Designing a helical minibinder for a SiaC family protein

How does a small protein hold on to a surface that mixes hydrocarbon, hydroxyl groups and charges? Nonpolar side chains gain from burial only if their shapes fit, while polar groups give up water and need partners in return. The target here, a SiaC family regulatory phosphoprotein domain-containing protein from the Bacteroidota/Chlorobiota group, presents such a surface on its helices and adjoining loops.

Target sequence: MYPEPIIIEPASKTPEIIFDKENNIFQIRGRSITENAFEYYEPVKYWLTEYLKNPNKQTKLVLNFDYLNSSSLIQISHIIALLEKSFKKGANILLVWQYEEGDELIENTGIELNLISHIPFVTEIFKNEDFEKFDFDF

Starting binder, 68 residues: SDYSGMSKEELEAFKKAYTEEAKEALDILNELSKELEEAGDDDEELKALIKAIRVIVSVWVKQVEKIN

This is the structural model for those sequences.
Amino acid sequence: MYPEPIIIEPASKTPEIIFDKENNIFQIRGRSITENAFEYYEPVKYWLTEYLKNPNKQTKLVLNFDYLNSSSLIQISHIIALLEKSFKKGANILLVWQYEEGDELIENTGIELNLISHIPFVTEIFKNEDFEKFDFDF
Amino acid sequence: SDYSGMSKEELEAFKKAYTEEAKEALDILNELSKELEEAGDDDEELKALIKAIRVIVSVWVKQVEKIN
Repeated sequence: MYPEPIIIEPASKTPEIIFDKENNIFQIRGRSITENAFEYYEPVKYWLTEYLKNPNKQTKLVLNFDYLNSSSLIQISHIIALLEKSFKKGANILLVWQYEEGDELIENTGIELNLISHIPFVTEIFKNEDFEKFDFDF
Repeated sequence: SDYSGMSKEELEAFKKAYTEEAKEALDILNELSKELEEAGDDDEELKALIKAIRVIVSVWVKQVEKIN
């Protein structure tokens, strides 16, 4: 199915990314502290641009960061801007911003982004445990 | 909510790190603002990008100021 999934394993400076149209999974999780954020995120942004030409009936993007450096912040902001542009054209988009309990910086970032966002936007607590981030409780 | 579980040294390192990140983000924001002026006001994608960055930097600055 076009575009083909992007599945990027987490590394020391870069997050896990799963963008999969067929299974309707869109998530970025972990730490993003690479100095080469533009090069790292460029194929992800290109994938997203192609996907948004013919999106699924609902797109739920999960963003779950424990740290973003300034260059990664720029790239994530651009991803959000791409989603907002598509939403304004009628796409059904939900942004889920996850933060660890007690991480006020990440929590407040999500709250403030939600206040200015035209996209439906939810902030929720994520518990940092040893198991996979699949949410079995809800 | 607060930083009550951190030592003084940990709080200073946290403040320094986010102050440096905020300064870098502000520099990038200034460059993008100049790009928008050159492109005119019809670049909706660039406008949304600048808006999101400005919000996030504002959060970082406010959070750092709380540590004083």

All structures and binding outcomes here are computed predictions, and none comes from an experiment. The binder lays two helices against the target. Each candidate is built from and compared with the reference, the best design so far, which is initially the starting binder.

1. The first candidate has lysine in place of Glu21 and tyrosine in place of Gln63. On the binder's first helix, Glu21 lies against target Asn69 and hydrogen bonds to Ser70. On the second, Gln63 hydrogen bonds to target Glu104 and Asn108 and touches Leu105. Predicted affinity is much lower, and no reliable pose emerges. Lysine cannot accept hydrogen bonds as glutamate does, and tyrosine may be too bulky, but their effects cannot be separated.

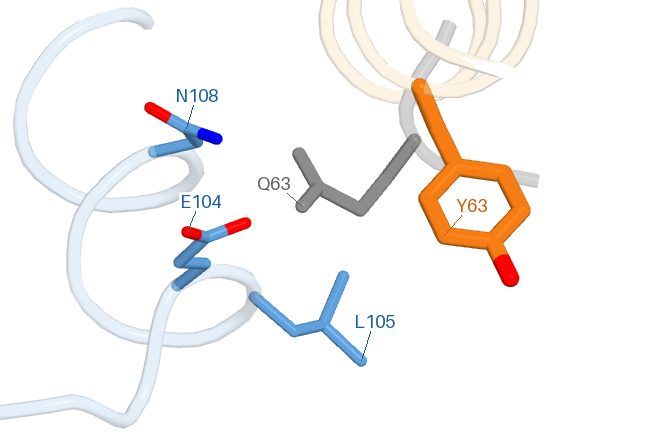
Tyrosine in place of Gln63 near target Glu104, Leu105 and Asn108, with the old side chain gray, the new one orange and target residues blue. Each close-up shows one of several predicted models, with close polar atoms joined by dashes; the description keeps to bonds found in a majority of the models.

2. Lysine in place of Tyr18 is paired with tyrosine in place of Glu21. The ring of Tyr18 rests on target Tyr67 and Leu105, close to where Glu21 meets Ser70. This candidate comes out behind in the prediction. Neither new residue keeps a steady contact, and the binder shifts, plausibly because it loses an aromatic contact and a polar anchor together.

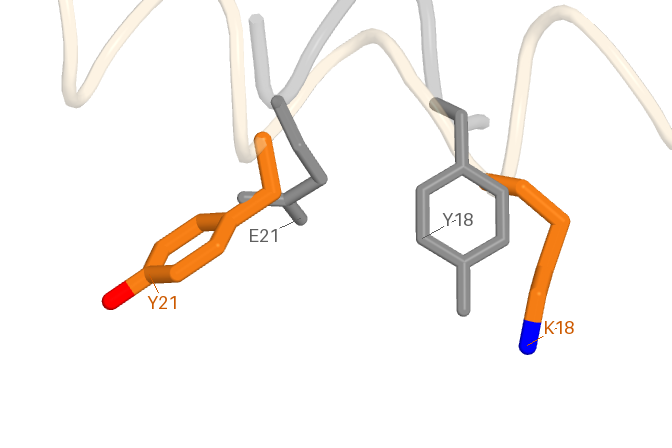
Lysine in place of Tyr18 and tyrosine in place of Glu21, with the old binder overlaid on the new pose and no target residue near enough to draw.

3. Next come lysine in place of Tyr3, in the binder's N-terminal loop, and serine in place of Lys66, near the end of its second helix. Tyr3 only grazes target Glu104, whereas Lys66 forms a salt bridge with it. The pair is predicted to destabilize the complex greatly. With no dependable pose to inspect, the cause remains open.

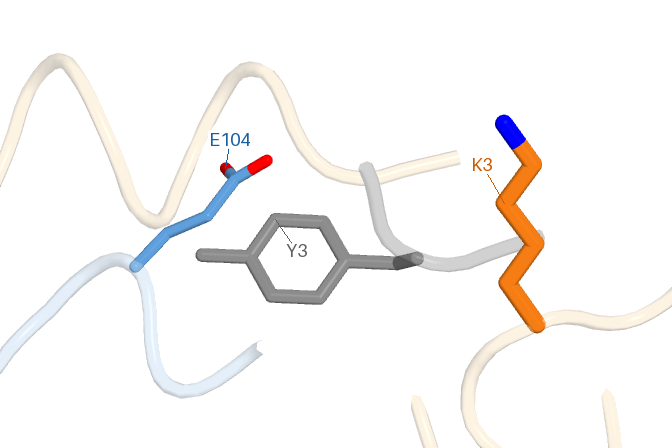
Lysine in place of Tyr3, overlaid on the earlier design's pose beside target Glu104.

4. Asparagine in place of Lys66 alters that same salt-bridging residue on its own. Predicted binding is essentially unchanged, and the reference stays. Asn66 has no lasting target contact, and binder Gln63 also lets go of Glu104. The bridge therefore seems dispensable, which casts suspicion on the Tyr3 substitution in candidate 3, although serine need not behave like asparagine.

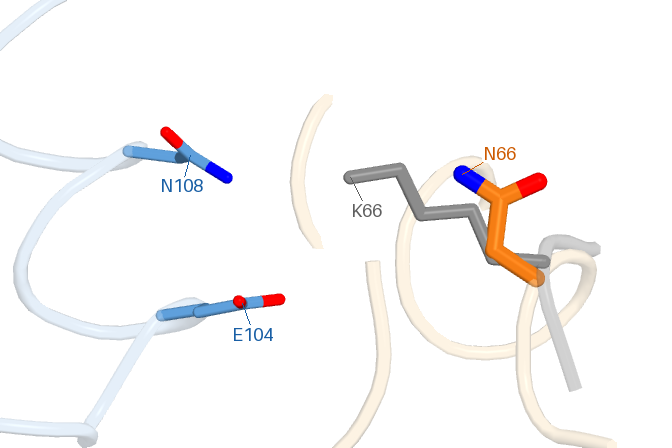
Asparagine in place of Lys66, with target Glu104 and Asn108.

5. Glutamine in place of Asp2 changes a binder loop residue that has no regular contact with the target. Predicted affinity is higher, and this becomes the reference. Gln2 lies against target Glu104 and hydrogen bonds to the backbone of Glu104 and Leu105, while binder Gln63 gives up its hydrogen bonds. A longer, neutral amide can probably approach this acidic patch more easily than aspartate can.

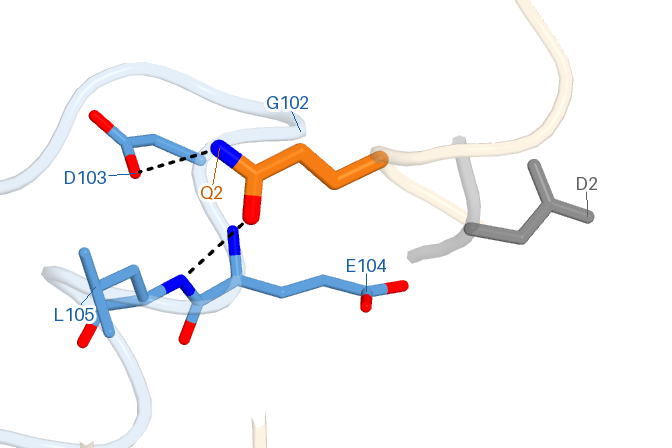
Glutamine in place of Asp2, with the old binder overlaid on the new pose, near target Gly102, Asp103, Glu104 and Leu105.

6. This candidate carries tryptophan in place of Leu49 and phenylalanine in place of Trp60, both on the second helix. Leu49 touches target Ser77 and His78, and Trp60 covers Ser70, Leu73 and Leu105. By the score, it is far inferior. Trp49 spreads onto target Ile74 and Ala81, Phe60 moves toward Asn108 and Thr109, and the shifted binder loses the Gln2 contacts. Redistributing bulk along the helix may spoil its seating.

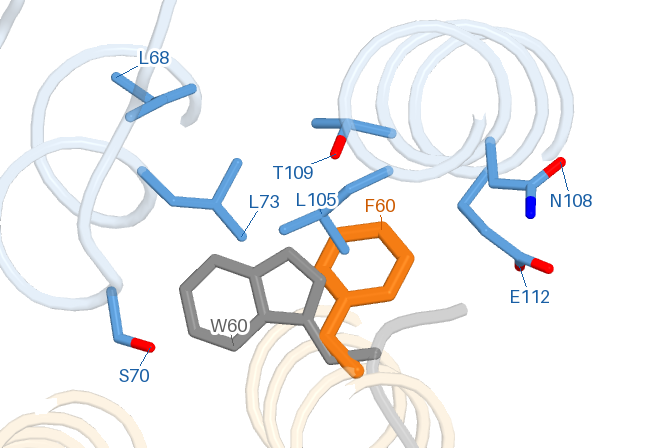
Phenylalanine in place of Trp60, among target Leu68, Ser70, Leu73, Leu105, Asn108, Thr109 and Glu112.

7. Here tyrosine stands in place of Leu32 and isoleucine in place of Val59. Leu32, on the first helix, has no steady target partner, while Val59, on the second, meets target Asn108, Thr109 and Glu112. Predicted binding is greatly improved, and both substitutions enter the reference. Ile59 rests on Thr109 and Glu112, and Tyr32 just brushes target Ile74. Elsewhere, binder Ile56 gains Ile74 and Trp60 gains Tyr67, though Glu24 and Glu45 lose hydrogen bonds. The larger side chains may settle the helices more snugly, but neither can be credited alone.

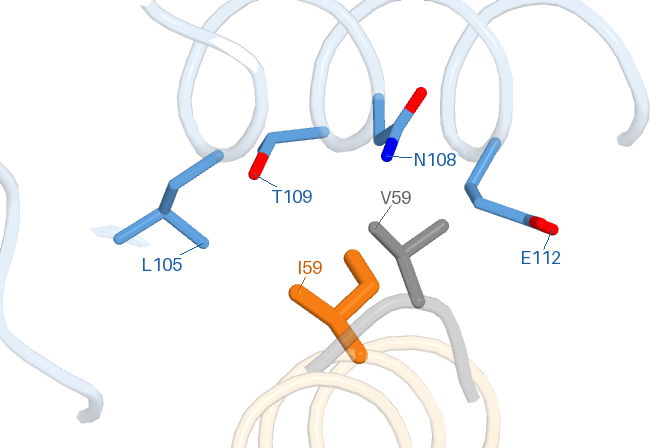
Isoleucine in place of Val59, with target Leu105, Asn108, Thr109 and Glu112.

8. Arginine in place of Glu45 reverses a charge on the second helix, where the glutamate forms a salt bridge with target Lys85. The candidate falls far behind in the prediction and has no trustworthy pose. Repulsion between arginine and lysine is the likely reason.

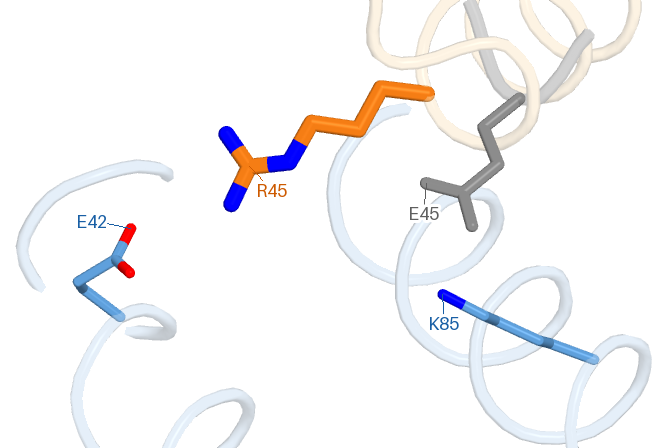
Arginine in place of Glu45, with target Glu42 and Lys85.

9. Aspartate in place of Glu21 accompanies tryptophan in place of Leu49. Glu21 hydrogen bonds to target Ser70, and Leu49 now only skims Ile74, Ser77 and His78. Predicted binding is sharply reduced. Asp21 still reaches Ser70, and Trp49 finds a patch including target Ile80, Leu113 and Ile116, but the binder shifts and Gln2 loses hydrogen bonds. New contacts apparently do not make up for a disturbed pose.

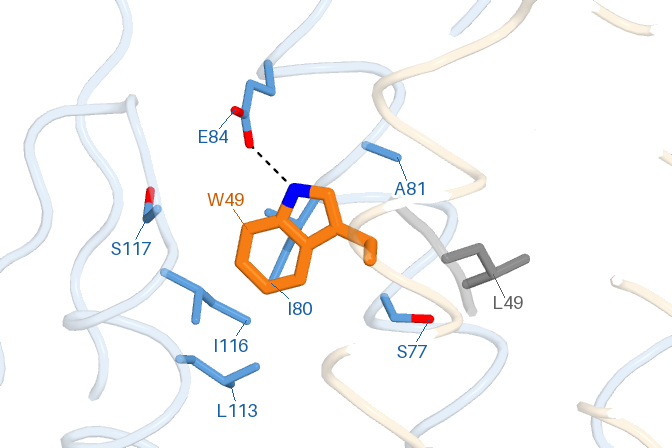
Tryptophan in place of Leu49, among target Ser77, Ile80, Ala81, Glu84, Leu113, Ile116 and Ser117.

10. Phenylalanine in place of Tyr18 removes just a hydroxyl from the ring that lies on target Tyr67 and Leu105. Predicted affinity is far lower. Phe18 only grazes target Leu68, the pose moves, and Gln2 loses its bonds to the target backbone. The hydroxyl may help orient the ring, but no hydrogen bond from it to the target appears, so the contacts leave the size of the loss unexplained.

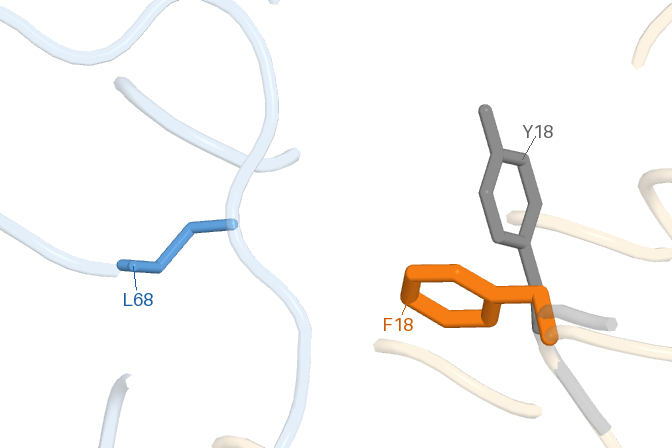
Phenylalanine in place of Tyr18, with the old binder overlaid on the new pose, beside target Leu68.

11. Aspartate in place of Glu21 and valine in place of Ile28 shorten two side chains on the first helix. Glu21 engages target Asn69 and Ser70, and Ile28 touches Ser71 and Ile74. The result is inferior by the score. Asp21 retains bonds to the Ser70 backbone but not its hydroxyl, Val28 keeps only Ile74, and binder Trp60 loses Tyr67 and its bond to Ser70. Shorter reach probably loosens this region.

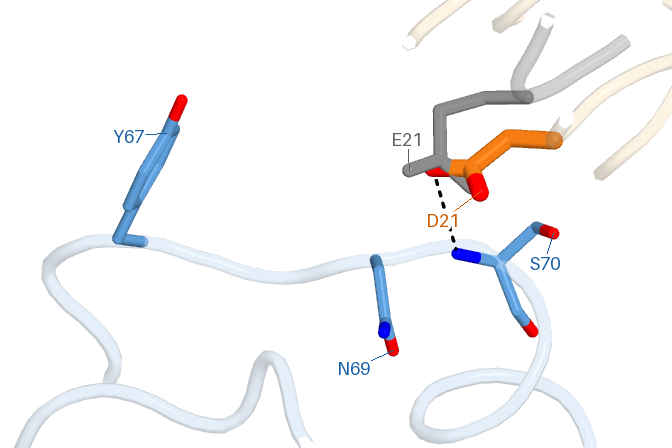
Aspartate in place of Glu21, with target Tyr67, Asn69 and Ser70.

12. Aspartate in place of Glu21, the partner of target Asn69 and Ser70, now appears alone. It is predicted to destabilize the complex severely. The side-chain bond to the Ser70 hydroxyl again disappears, as does the contact of binder Trp60 with Tyr67. The charge is the same, so length seems to matter here. Valine at position 28 apparently softens the loss in candidate 11.

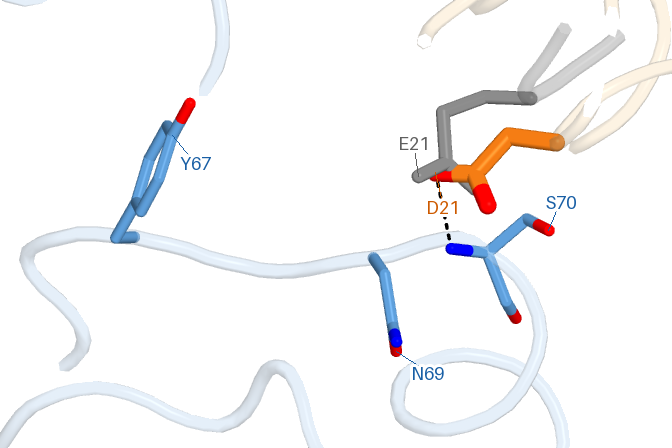
Aspartate in place of Glu21 as a lone substitution, near target Tyr67, Asn69 and Ser70.

13. Methionine in place of Ala17 lengthens a first-helix residue with no consistent target contact. The candidate comes out about level in the prediction and is not kept. Met17 reaches target Tyr67, but this contact, probably at the rim of the interface, seems to add little.

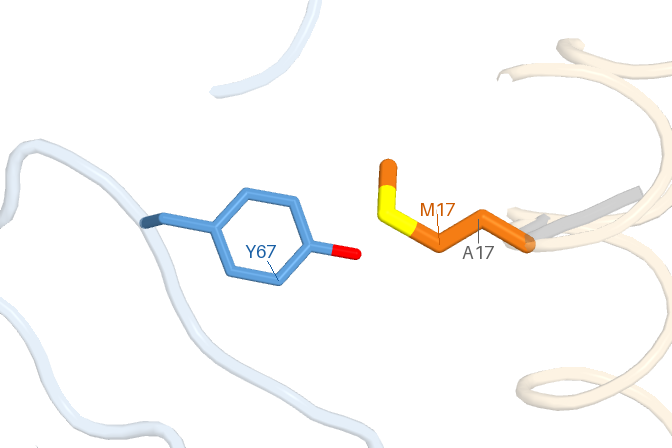
Methionine in place of Ala17, beside target Tyr67.

14. Asparagine in place of Ser1 alters the binder's tip, which lightly touches target Glu104. Predicted affinity is about the same, so the reference stands. Asn1 makes an equally faint contact, as might be expected of a flexible terminus.

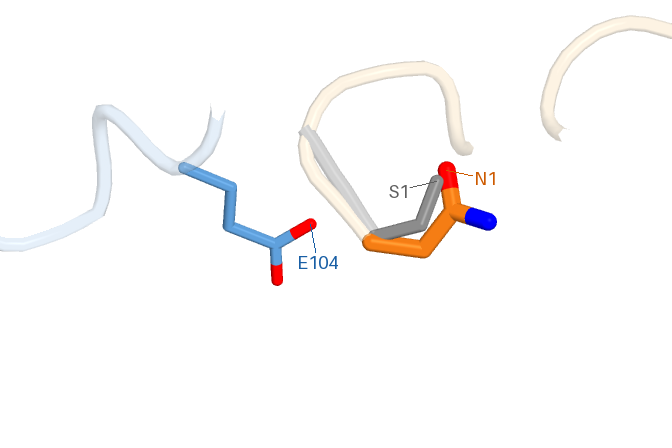
Asparagine in place of Ser1, beside target Glu104.

15. Aspartate in place of Glu21 is combined with phenylalanine in place of Trp60. Both original residues hydrogen bond to target Ser70, and Trp60 also contacts Tyr67, Asn69, Leu73 and Leu105. Predicted binding is roughly unchanged, and the reference is retained. Phe60 sits on Asn69 and Ser70, and Asp21 now reaches the Ser70 hydroxyl. Compared with candidate 12, phenylalanine offsets the cost of aspartate, perhaps because the smaller ring lets the shorter acid approach.

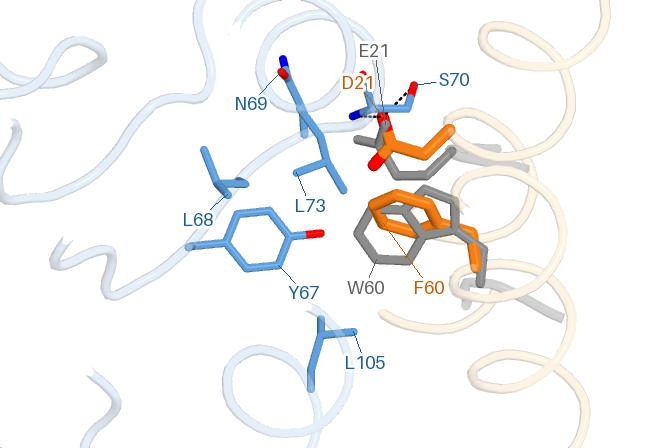
Phenylalanine in place of Trp60 and aspartate in place of Glu21, with target Tyr67, Leu68, Asn69, Ser70, Leu73 and Leu105.

16. Isoleucine in place of Gln63 puts a branched hydrocarbon where the amide side chain rests on target Leu105. The design is far inferior by the score. Ile63 touches Glu104, Leu105 and Asn108, but the binder moves, Gln2 loses hydrogen bonds and Tyr18 leaves Leu105. A rigid nonpolar group may crowd this partly polar corner.

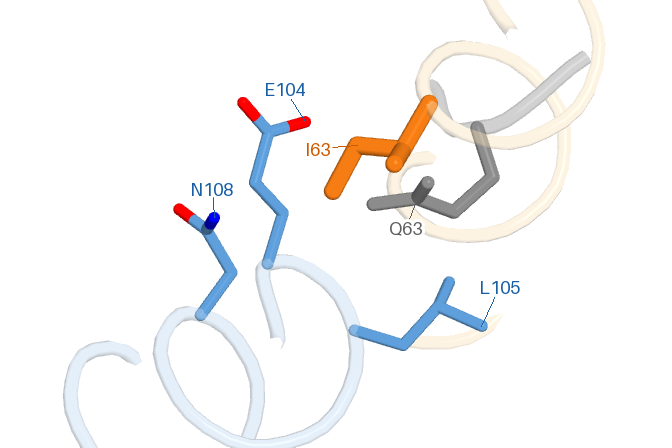
Isoleucine in place of Gln63, with target Glu104, Leu105 and Asn108.

The best design overall is candidate 7, with glutamine in place of Asp2, tyrosine in place of Leu32 and isoleucine in place of Val59. It comes out far ahead of the starting binder in the prediction, with a confidently modelled interface.

Final sequence: SQYSGMSKEELEAFKKAYTEEAKEALDILNEYSKELEEAGDDDEELKALIKAIRVIVSIWVKQVEKIN

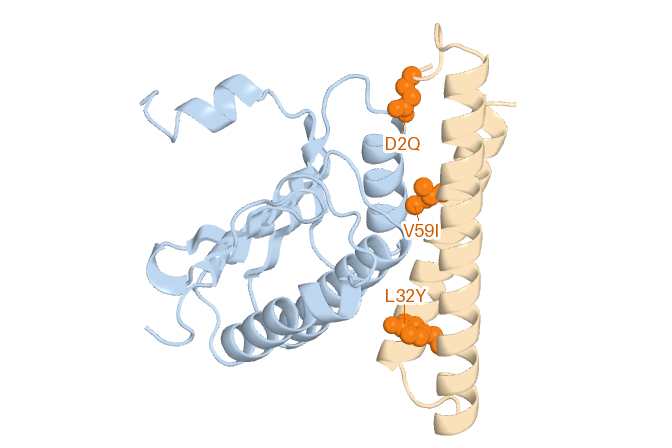
The final complex, with the target pale blue, the binder pale orange and side chains that differ from the start as orange spheres.

What does this target want? The predictions favor a nonpolar center, with binder Ile28, Ile53 and Ile56 around target Ile74, Val55 against Ile116, and Trp60 over Leu73 and Leu105. Tyr32 and Ile59 are favored as a pair. Polar groups appear to set the pose: a neutral amide at binder position 2 for the backbone of target Glu104 and Leu105, glutamate at 21 for Ser70, and an acid at 45 for Lys85. Position 18 prefers tyrosine even over phenylalanine, and 63 prefers glutamine to isoleucine. Positions 1, 17 and 66 each tolerate a substitution.

The predictions argue against a positive charge at 45 and against shortening Glu21 while Trp60 remains. They also suggest caution with replacing Tyr3 or putting tryptophan at 49, though neither is tested alone. Above all, they disfavor contacts gained by moving the binder off its existing anchors.